# Reading a nanobody interface on PaaI

The surface this nanobody covers on the hydroxyphenylacetyl-CoA thioesterase PaaI, from the Terrabacteria group, spans the N-terminal segment, an exposed strand, and a helix with its following loop. All structures and outcomes here are computed, so read every effect on binding as a prediction rather than a measurement.

Target sequence: MFAADAASNALGIELLHLDEGTARLSMTITARMVNGHGIGHGGYVFLLADSAFSCACNREGSVTVAAQAEIDFIAPVHVGDELVADAVERASFGRSGIYDITVRRGDQVVAEFRGRSRTLR

Starting nanobody: QVQLVESGGGLVQAGGSLRLSCAASGRLSSNNAVAWFRRAPGKEREFVAAINWGDGSTYYTDSVKGRFTISRDHAKNTVSLQMNSLRPEDTAVYYCAAILIEGGRIIQILSWGQGTRVTVSA

Computed backbone of the complex, before any changes:
Amino acid sequence: MFAADAASNALGIELLHLDEGTARLSMTITARMVNGHGIGHGGYVFLLADSAFSCACNREGSVTVAAQAEIDFIAPVHVGDELVADAVERASFGRSGIYDITVRRGDQVVAEFRGRSRTLR
Amino acid sequence: QVQLVESGGGLVQAGGSLRLSCAASGRLSSNNAVAWFRRAPGKEREFVAAINWGDGSTYYTDSVKGRFTISRDHAKNTVSLQMNSLRPEDTAVYYCAAILIEGGRIIQILSWGQGTRVTVSA
Repeated sequence: MFAADAASNALGIELLHLDEGTARLSMTITARMVNGHGIGHGGYVFLLADSAFSCACNREGSVTVAAQAEIDFIAPVHVGDELVADAVERASFGRSGIYDITVRRGDQVVAEFRGRSRTLR
Repeated sequence: QVQLVESGGGLVQAGGSLRLSCAASGRLSSNNAVAWFRRAPGKEREFVAAINWGDGSTYYTDSVKGRFTISRDHAKNTVSLQMNSLRPEDTAVYYCAAILIEGGRIIQILSWGQGTRVTVSA
């Protein structure tokens, strides 16, 4: 994520858009993120998607946490790829929310992520 | 509960400057960041800049780097956004947000301000 933390800055995750129930974040794949075959580690793709999920599910004045998350890795990513994660709320019921996050390189989907949130307070 | 009030918006000609202020009532902690977002007519609310309340680290979206400067003042419990070299594309309602951060992630949006309008005329 932006800003204030060295780990987020080192990964280059950028917050582009944020509203209740939606978020858009980006990240460029760097050489430190790839394995010995030049393919980006899925954990970085997961982290980008999970960061978008966290942004989208937060509401003013409440504490919302991840209850479940799942990801499908659809295409490999490589050094120099600019990834964009788009999060959208699909359902909200009681203290729960369901969010879909699509991670793209340009027009190509590289991952699909579903998160279930729970509002604690 | 932190409450935020923005001020400093207004009408300015392209190339001009404005300074926005975000005054917090209530305590901000070192695990908080304060960020500015903006919403142009018909568009999504986009990130502009943020500052870590504790260590003062700053971050800017690409379109404002070199033109906007975010700063904090612990004594006044405020965050400011100095906006220079303004362009018509910067026209928007600007909102500040207080954000709880943990482990490099946004955990919670603690509050939003009501927004202050900035209009940049050609």

Numbering is sequential along each chain and follows no antibody scheme. Target residues are labelled as such, and all others belong to the binder, whose variable loops are CDR1, CDR2 and CDR3. Each variant is compared with the template, the best design so far.

## The CDR loops across the target surface

Q: What do N52->E in CDR2 and I109->R in CDR3 do to the starting design?

A: The calculation disfavors them. In the template, N52 grazes target A4 and I109 rests against target L18. The variant has no reliable pose, though a charged arginine plausibly suits that leucine less well.

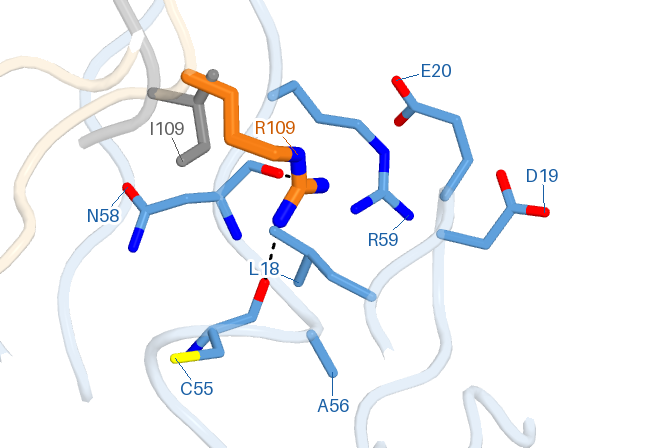
I109->R near target L18, C55 and N58, with the old side chain gray, the new one orange and target residues blue. In every panel, a dashed line is a polar contact in that particular model; the text follows the consensus of the predictions, so the two can differ.

Q: How do A33->G in CDR1 and I101->L in CDR3 fare?

A: This pair is disfavored. A33 has no persistent contact, I101 only brushes target A4, and the variant cannot be placed with confidence. These sparse contacts do not explain the result.

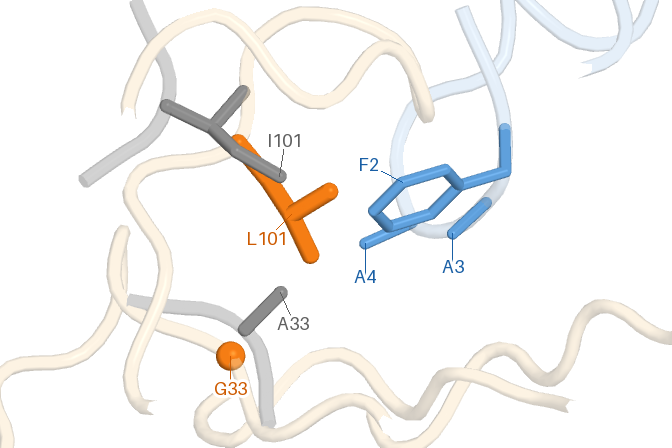
I101->L and A33->G, overlaid on the template's pose beside target F2, A3 and A4.

Q: What about D55->L in CDR2 with R105->N in CDR3?

A: The variant is disfavored, and its pose is uncertain. D55 has no regular partner, whereas R105 forms a salt bridge with target D50 and a hydrogen bond to target S54. Short, neutral asparagine cannot keep that bridge, which is a likely cost.

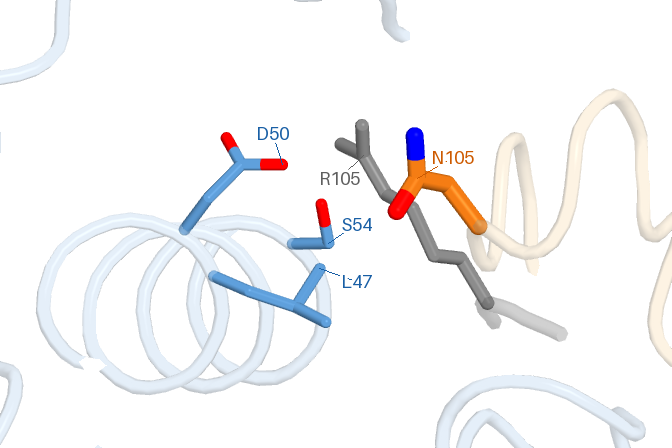
R105->N with target L47, D50 and S54.

Q: What follows from Y59->S in CDR2 and G104->K in CDR3?

A: The calculation favors the template. There, Y59 lies against target F2 and A3, while G104 skims target M1 and D5. Serine gives up the ring's packing surface and lysine may crowd the loop, but no dependable pose is available to check either idea.

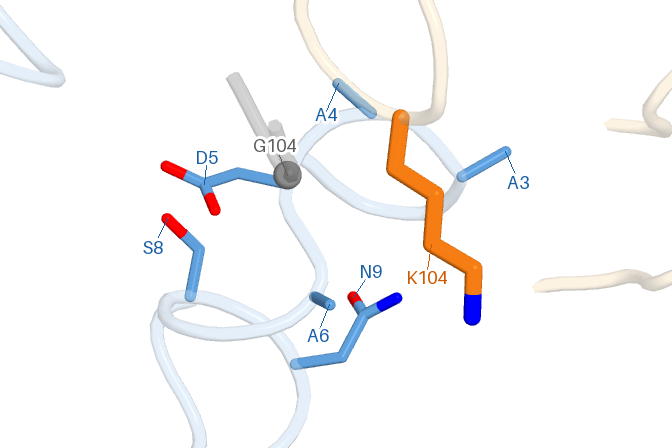
G104->K near target A4, D5 and S8.

Q: How does CDR3 take G103->D and S111->I?

A: They are disfavored, with no settled pose. G103 lightly touches target D5, so aspartate could bring repulsion. S111 sits against target E60, a charged neighbor that may suit bulky, nonpolar isoleucine poorly.

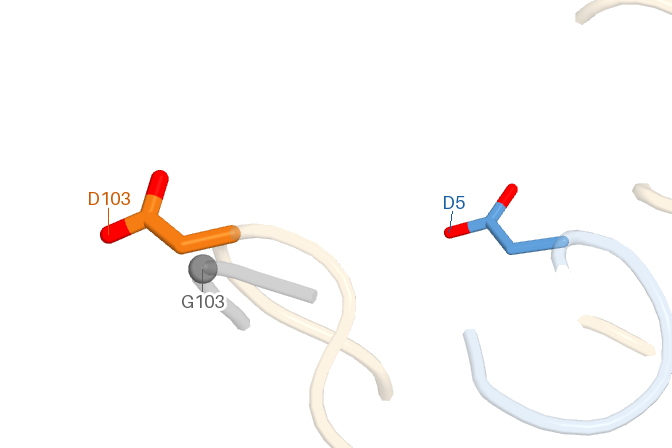
G103->D beside target D5.

Q: What happens with I106->L and Q108->R, also in CDR3?

A: The combination is disfavored. I106 nestles against target F2 and C55, while Q108 contacts target V63 and hydrogen-bonds to the backbone of target S62. The new geometry is unclear, and neither mutation can be blamed alone.

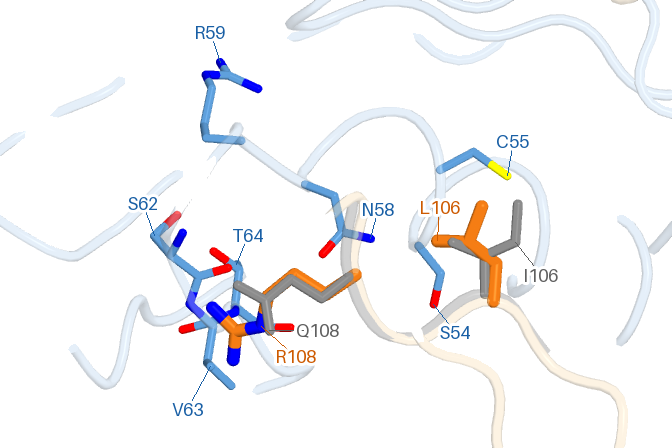
Q108->R and I106->L, overlaid on the template's pose near target C55, S62 and V63.

Q: And I106->Q with L110->I in the same loop?

A: The calculation disfavors this variant and leaves its placement unresolved. Glutamine brings a polar amide to the hydrophobic contact with target F2 and C55. Isoleucine, branched close to the main chain, might disturb the backbone hydrogen bond between L110 and target G61.

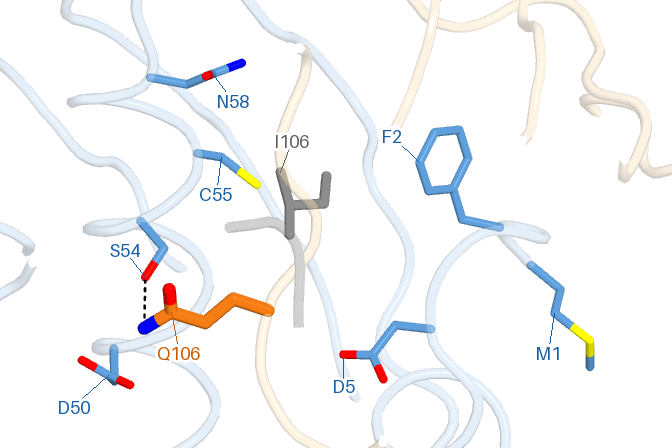
I106->Q among target F2, S54, C55 and N58.

Q: What does pairing G103->K with I106->L do?

A: This pair is favored and becomes the template. Where G103 grazed target D5, K103 makes a backbone hydrogen bond with target A6. L106 gives up isoleucine's packing and only brushes target D5 and N58. Elsewhere, Y59 gains contact with target M1, and framework W112 loses its backbone bond to target E60. Lysine may suit the acidic neighborhood, but these mixed changes do not clearly explain the gain.

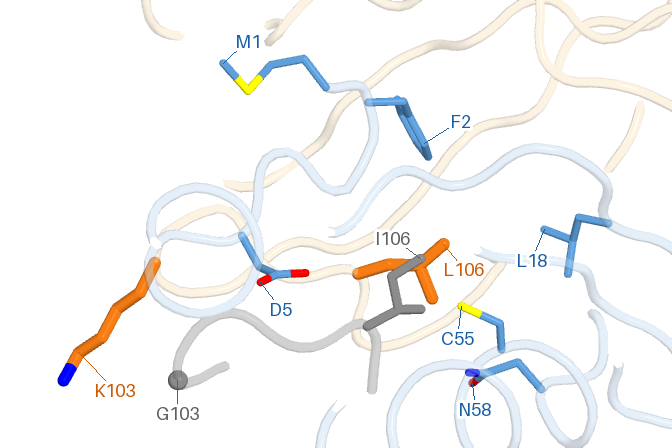
I106->L and G103->K with target F2, D5, C55 and N58.

## Around the target's N-terminus

Q: How do Y59->L in CDR2 and K103->I in CDR3 compare with this template?

A: They are strongly disfavored, and no trustworthy pose emerges. Y59 covers target M1 and F2, and leucine may be a poor substitute for its flat ring. Isoleucine could also strain the backbone where K103 bonds to target A6.

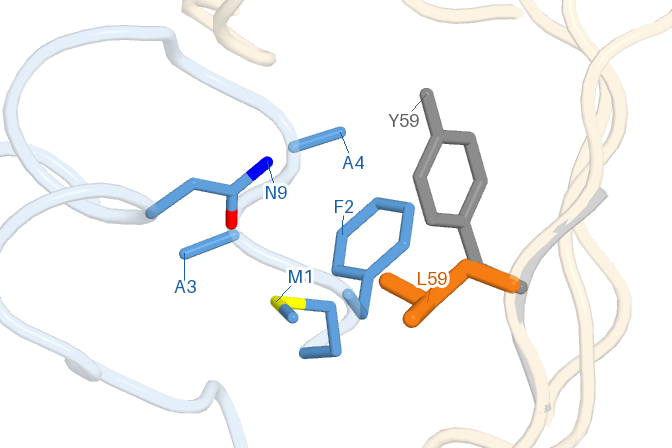
Y59->L, overlaid on the template's pose by target M1, F2 and A3.

Q: What comes of A33->V in CDR1 and I99->F in CDR3?

A: The calculation strongly favors them, and both enter the template. V33 reaches target A4, where alanine had no lasting contact. I99 only grazed target F2, but F99 presses against target M1 and L18. The pose shifts, with F37 and A50 gaining target M1 as F47 and A50 release target F2. The larger hydrophobic side chains probably fill the interface better, though their separate contributions are unknown.

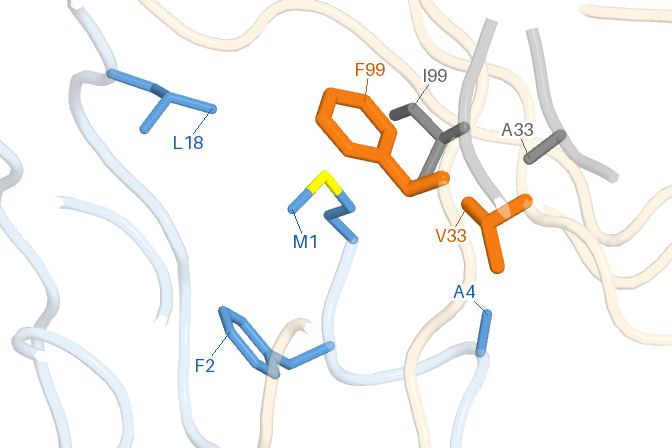
I99->F and A33->V with target M1, F2, A4 and L18.

## CDR3 and its neighbors on the target

Q: What is the effect of I109->T and S111->G, late in CDR3?

A: The calculation is essentially indifferent, so the template stays. I109 now lies along target N58, R59 and E60. Threonine keeps the contacts with target R59 and E60 and hydrogen-bonds to the backbone of target N58. Glycine loses serine's hydrogen bond to target E60, and F37 loses target M1. Threonine's similar branching and new bond may offset those losses.

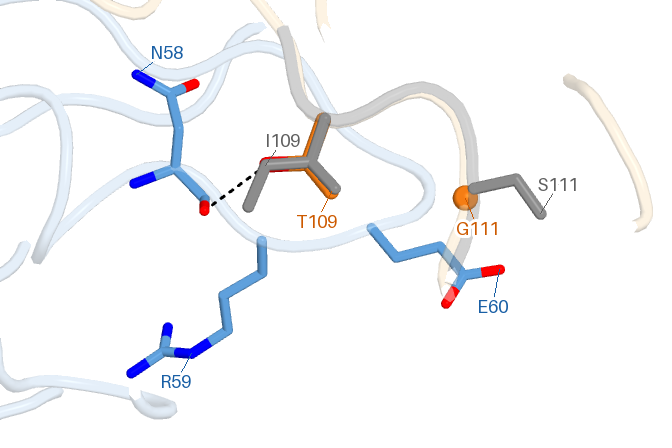
I109->T and S111->G beside target N58, R59 and E60.

Q: What about I109->N with the adjacent L110->R?

A: This variant is heavily disfavored and cannot be positioned reliably. L110 makes only glancing contact with target E60, and a potentially complementary charge there does not rescue the pair. Asparagine may lack the shape to replace isoleucine along target N58, R59 and E60.

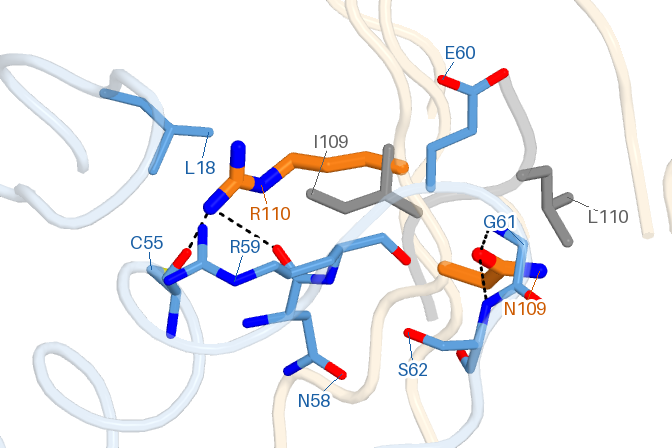
I109->N and L110->R near target N58, R59, E60 and G61.

Q: How does I109->N fare alongside Y59->F in CDR2?

A: It is disfavored by a wide margin. N109 still touches target R59 and E60 but loses target N58. F59 keeps its packing against target A3 and A4, yet lacks the hydroxyl that can bond to the backbone of target A3. The pose moves, bringing F59, V33, F47 and A50 onto target F2, while F37 and F47 leave target M1. Either mutation could be responsible.

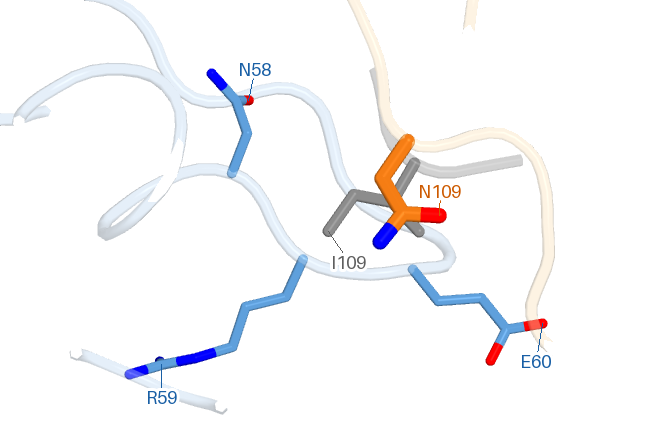
I109->N with target N58, R59 and E60.

Q: What do L106->Y and S111->D do within CDR3?

A: The calculation strongly disfavors them. In this template, L106 fits against target S54, C55 and N58, and its backbone bonds to target S54 and N58. Tyrosine retains only packing with target S54, perhaps because it is too bulky. D111 replaces a hydrogen bond to target E60 with a nearby like charge. Contacts with target M1 and F2 are also lost.

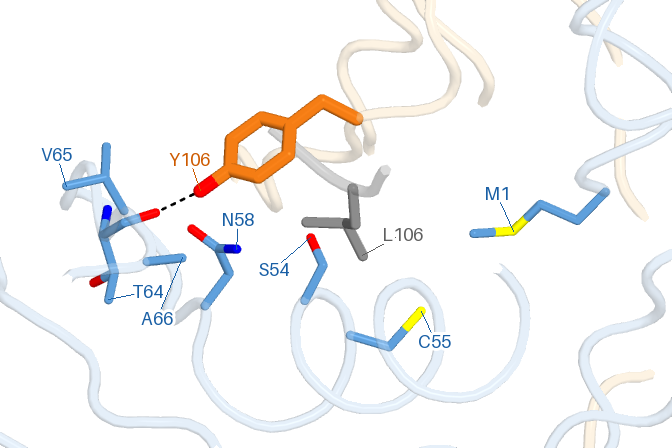
L106->Y among target S54, C55, N58 and T64.

Q: Where does I109->Y with S111->K rank?

A: It is sharply disfavored, with no clear pose. Lysine could in principle pair with target E60, serine's hydrogen-bond partner. However, both new side chains are larger and may not fit beside target N58, R59 and E60, where isoleucine sits.

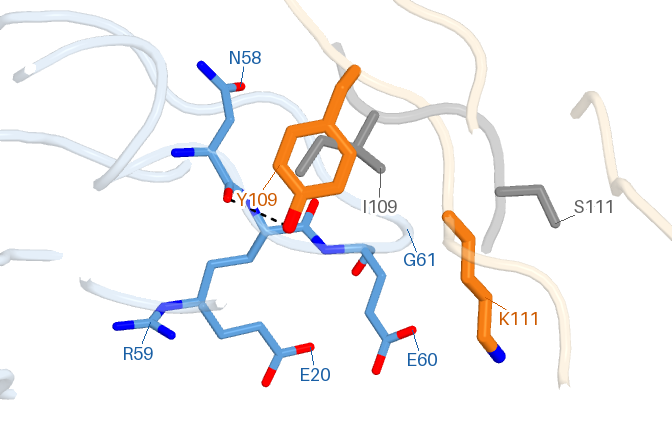
I109->Y and S111->K near target E20, R59 and E60.

Q: What results from E102->D and K103->G in mid-CDR3?

A: Neither design is clearly favored, and the template is kept. E102 skims target D5, and D102 puts a like charge close to it. G103 preserves lysine's backbone hydrogen bond to target D5, while V33 loses target A4. The lysine side chain therefore seems dispensable in this setting.

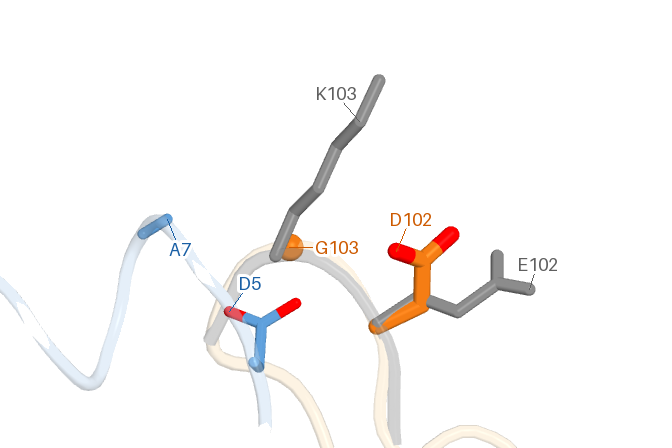
K103->G and E102->D beside target D5 and A7.

Q: What if CDR3 swaps two side chains, through F99->L and L106->F?

A: The swap is strongly disfavored. L99 holds no steady contact where phenylalanine met target M1 and L18. F106 touches target S54 and N58 but loses the backbone bonds to them and the packing with target C55. Q108 gains a bond to target S62, while F37, F47 and A50 all lose target M1. The ring's location appears to matter, since composition is unchanged.

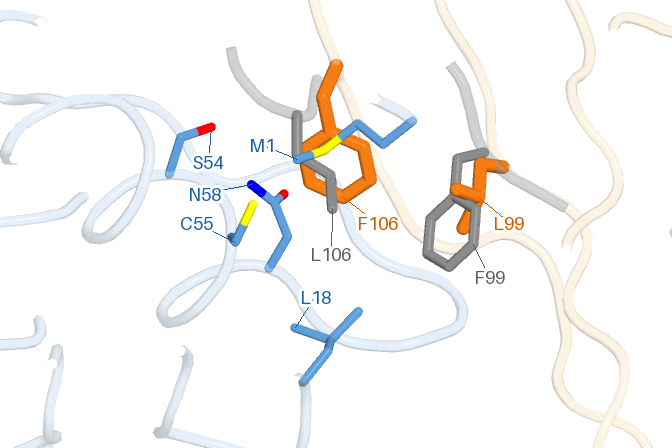
L106->F and F99->L with target M1, L18, S54, C55 and N58.

## The whole interface

The best design carries A33->V, I99->F, G103->K and I106->L. The calculation strongly favors it over the start and models its interface with confidence.

Final nanobody: QVQLVESGGGLVQAGGSLRLSCAASGRLSSNNVVAWFRRAPGKEREFVAAINWGDGSTYYTDSVKGRFTISRDHAKNTVSLQMNSLRPEDTAVYYCAAFLIEKGRLIQILSWGQGTRVTVSA

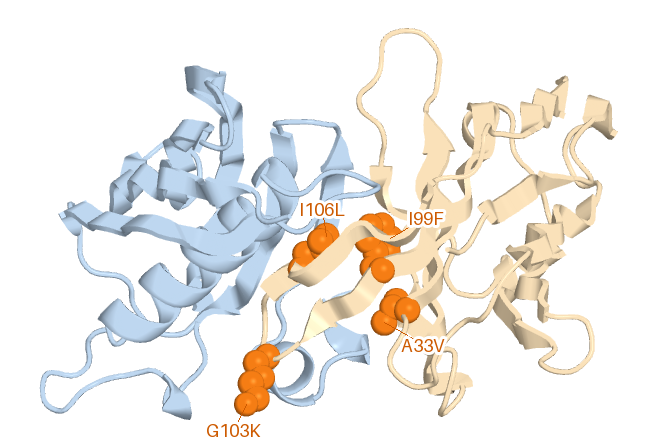
The final complex, with the target pale blue, the binder pale orange and side chains that differ from the start as orange spheres.

The predictions favor a hydrophobic cluster around target M1 and L18, built from aromatic F99 with F37, F47, A50, I101 and W112. Beside it, V33 and Y59 cover target A4, and the tyrosine also hydrogen-bonds to the target backbone. The framework, never varied here, supplies backbone bonds to the target strand and salt bridges from R39 and R45 to target D19 and from E44 to target R24.

Along CDR3, the favored pattern is a positive R105 facing target D50, an aliphatic leucine at 106, branched isoleucine or threonine at 109, and a small residue at 111. Positions 103 and 104 engage through their backbones.

Because mutations come in pairs, the cautions are inferences. The predictions lean against replacing Y59, F99 or R105, against aromatic rings or glutamine at 106, against asparagine or large side chains at 109, and against bulk or charge at 111.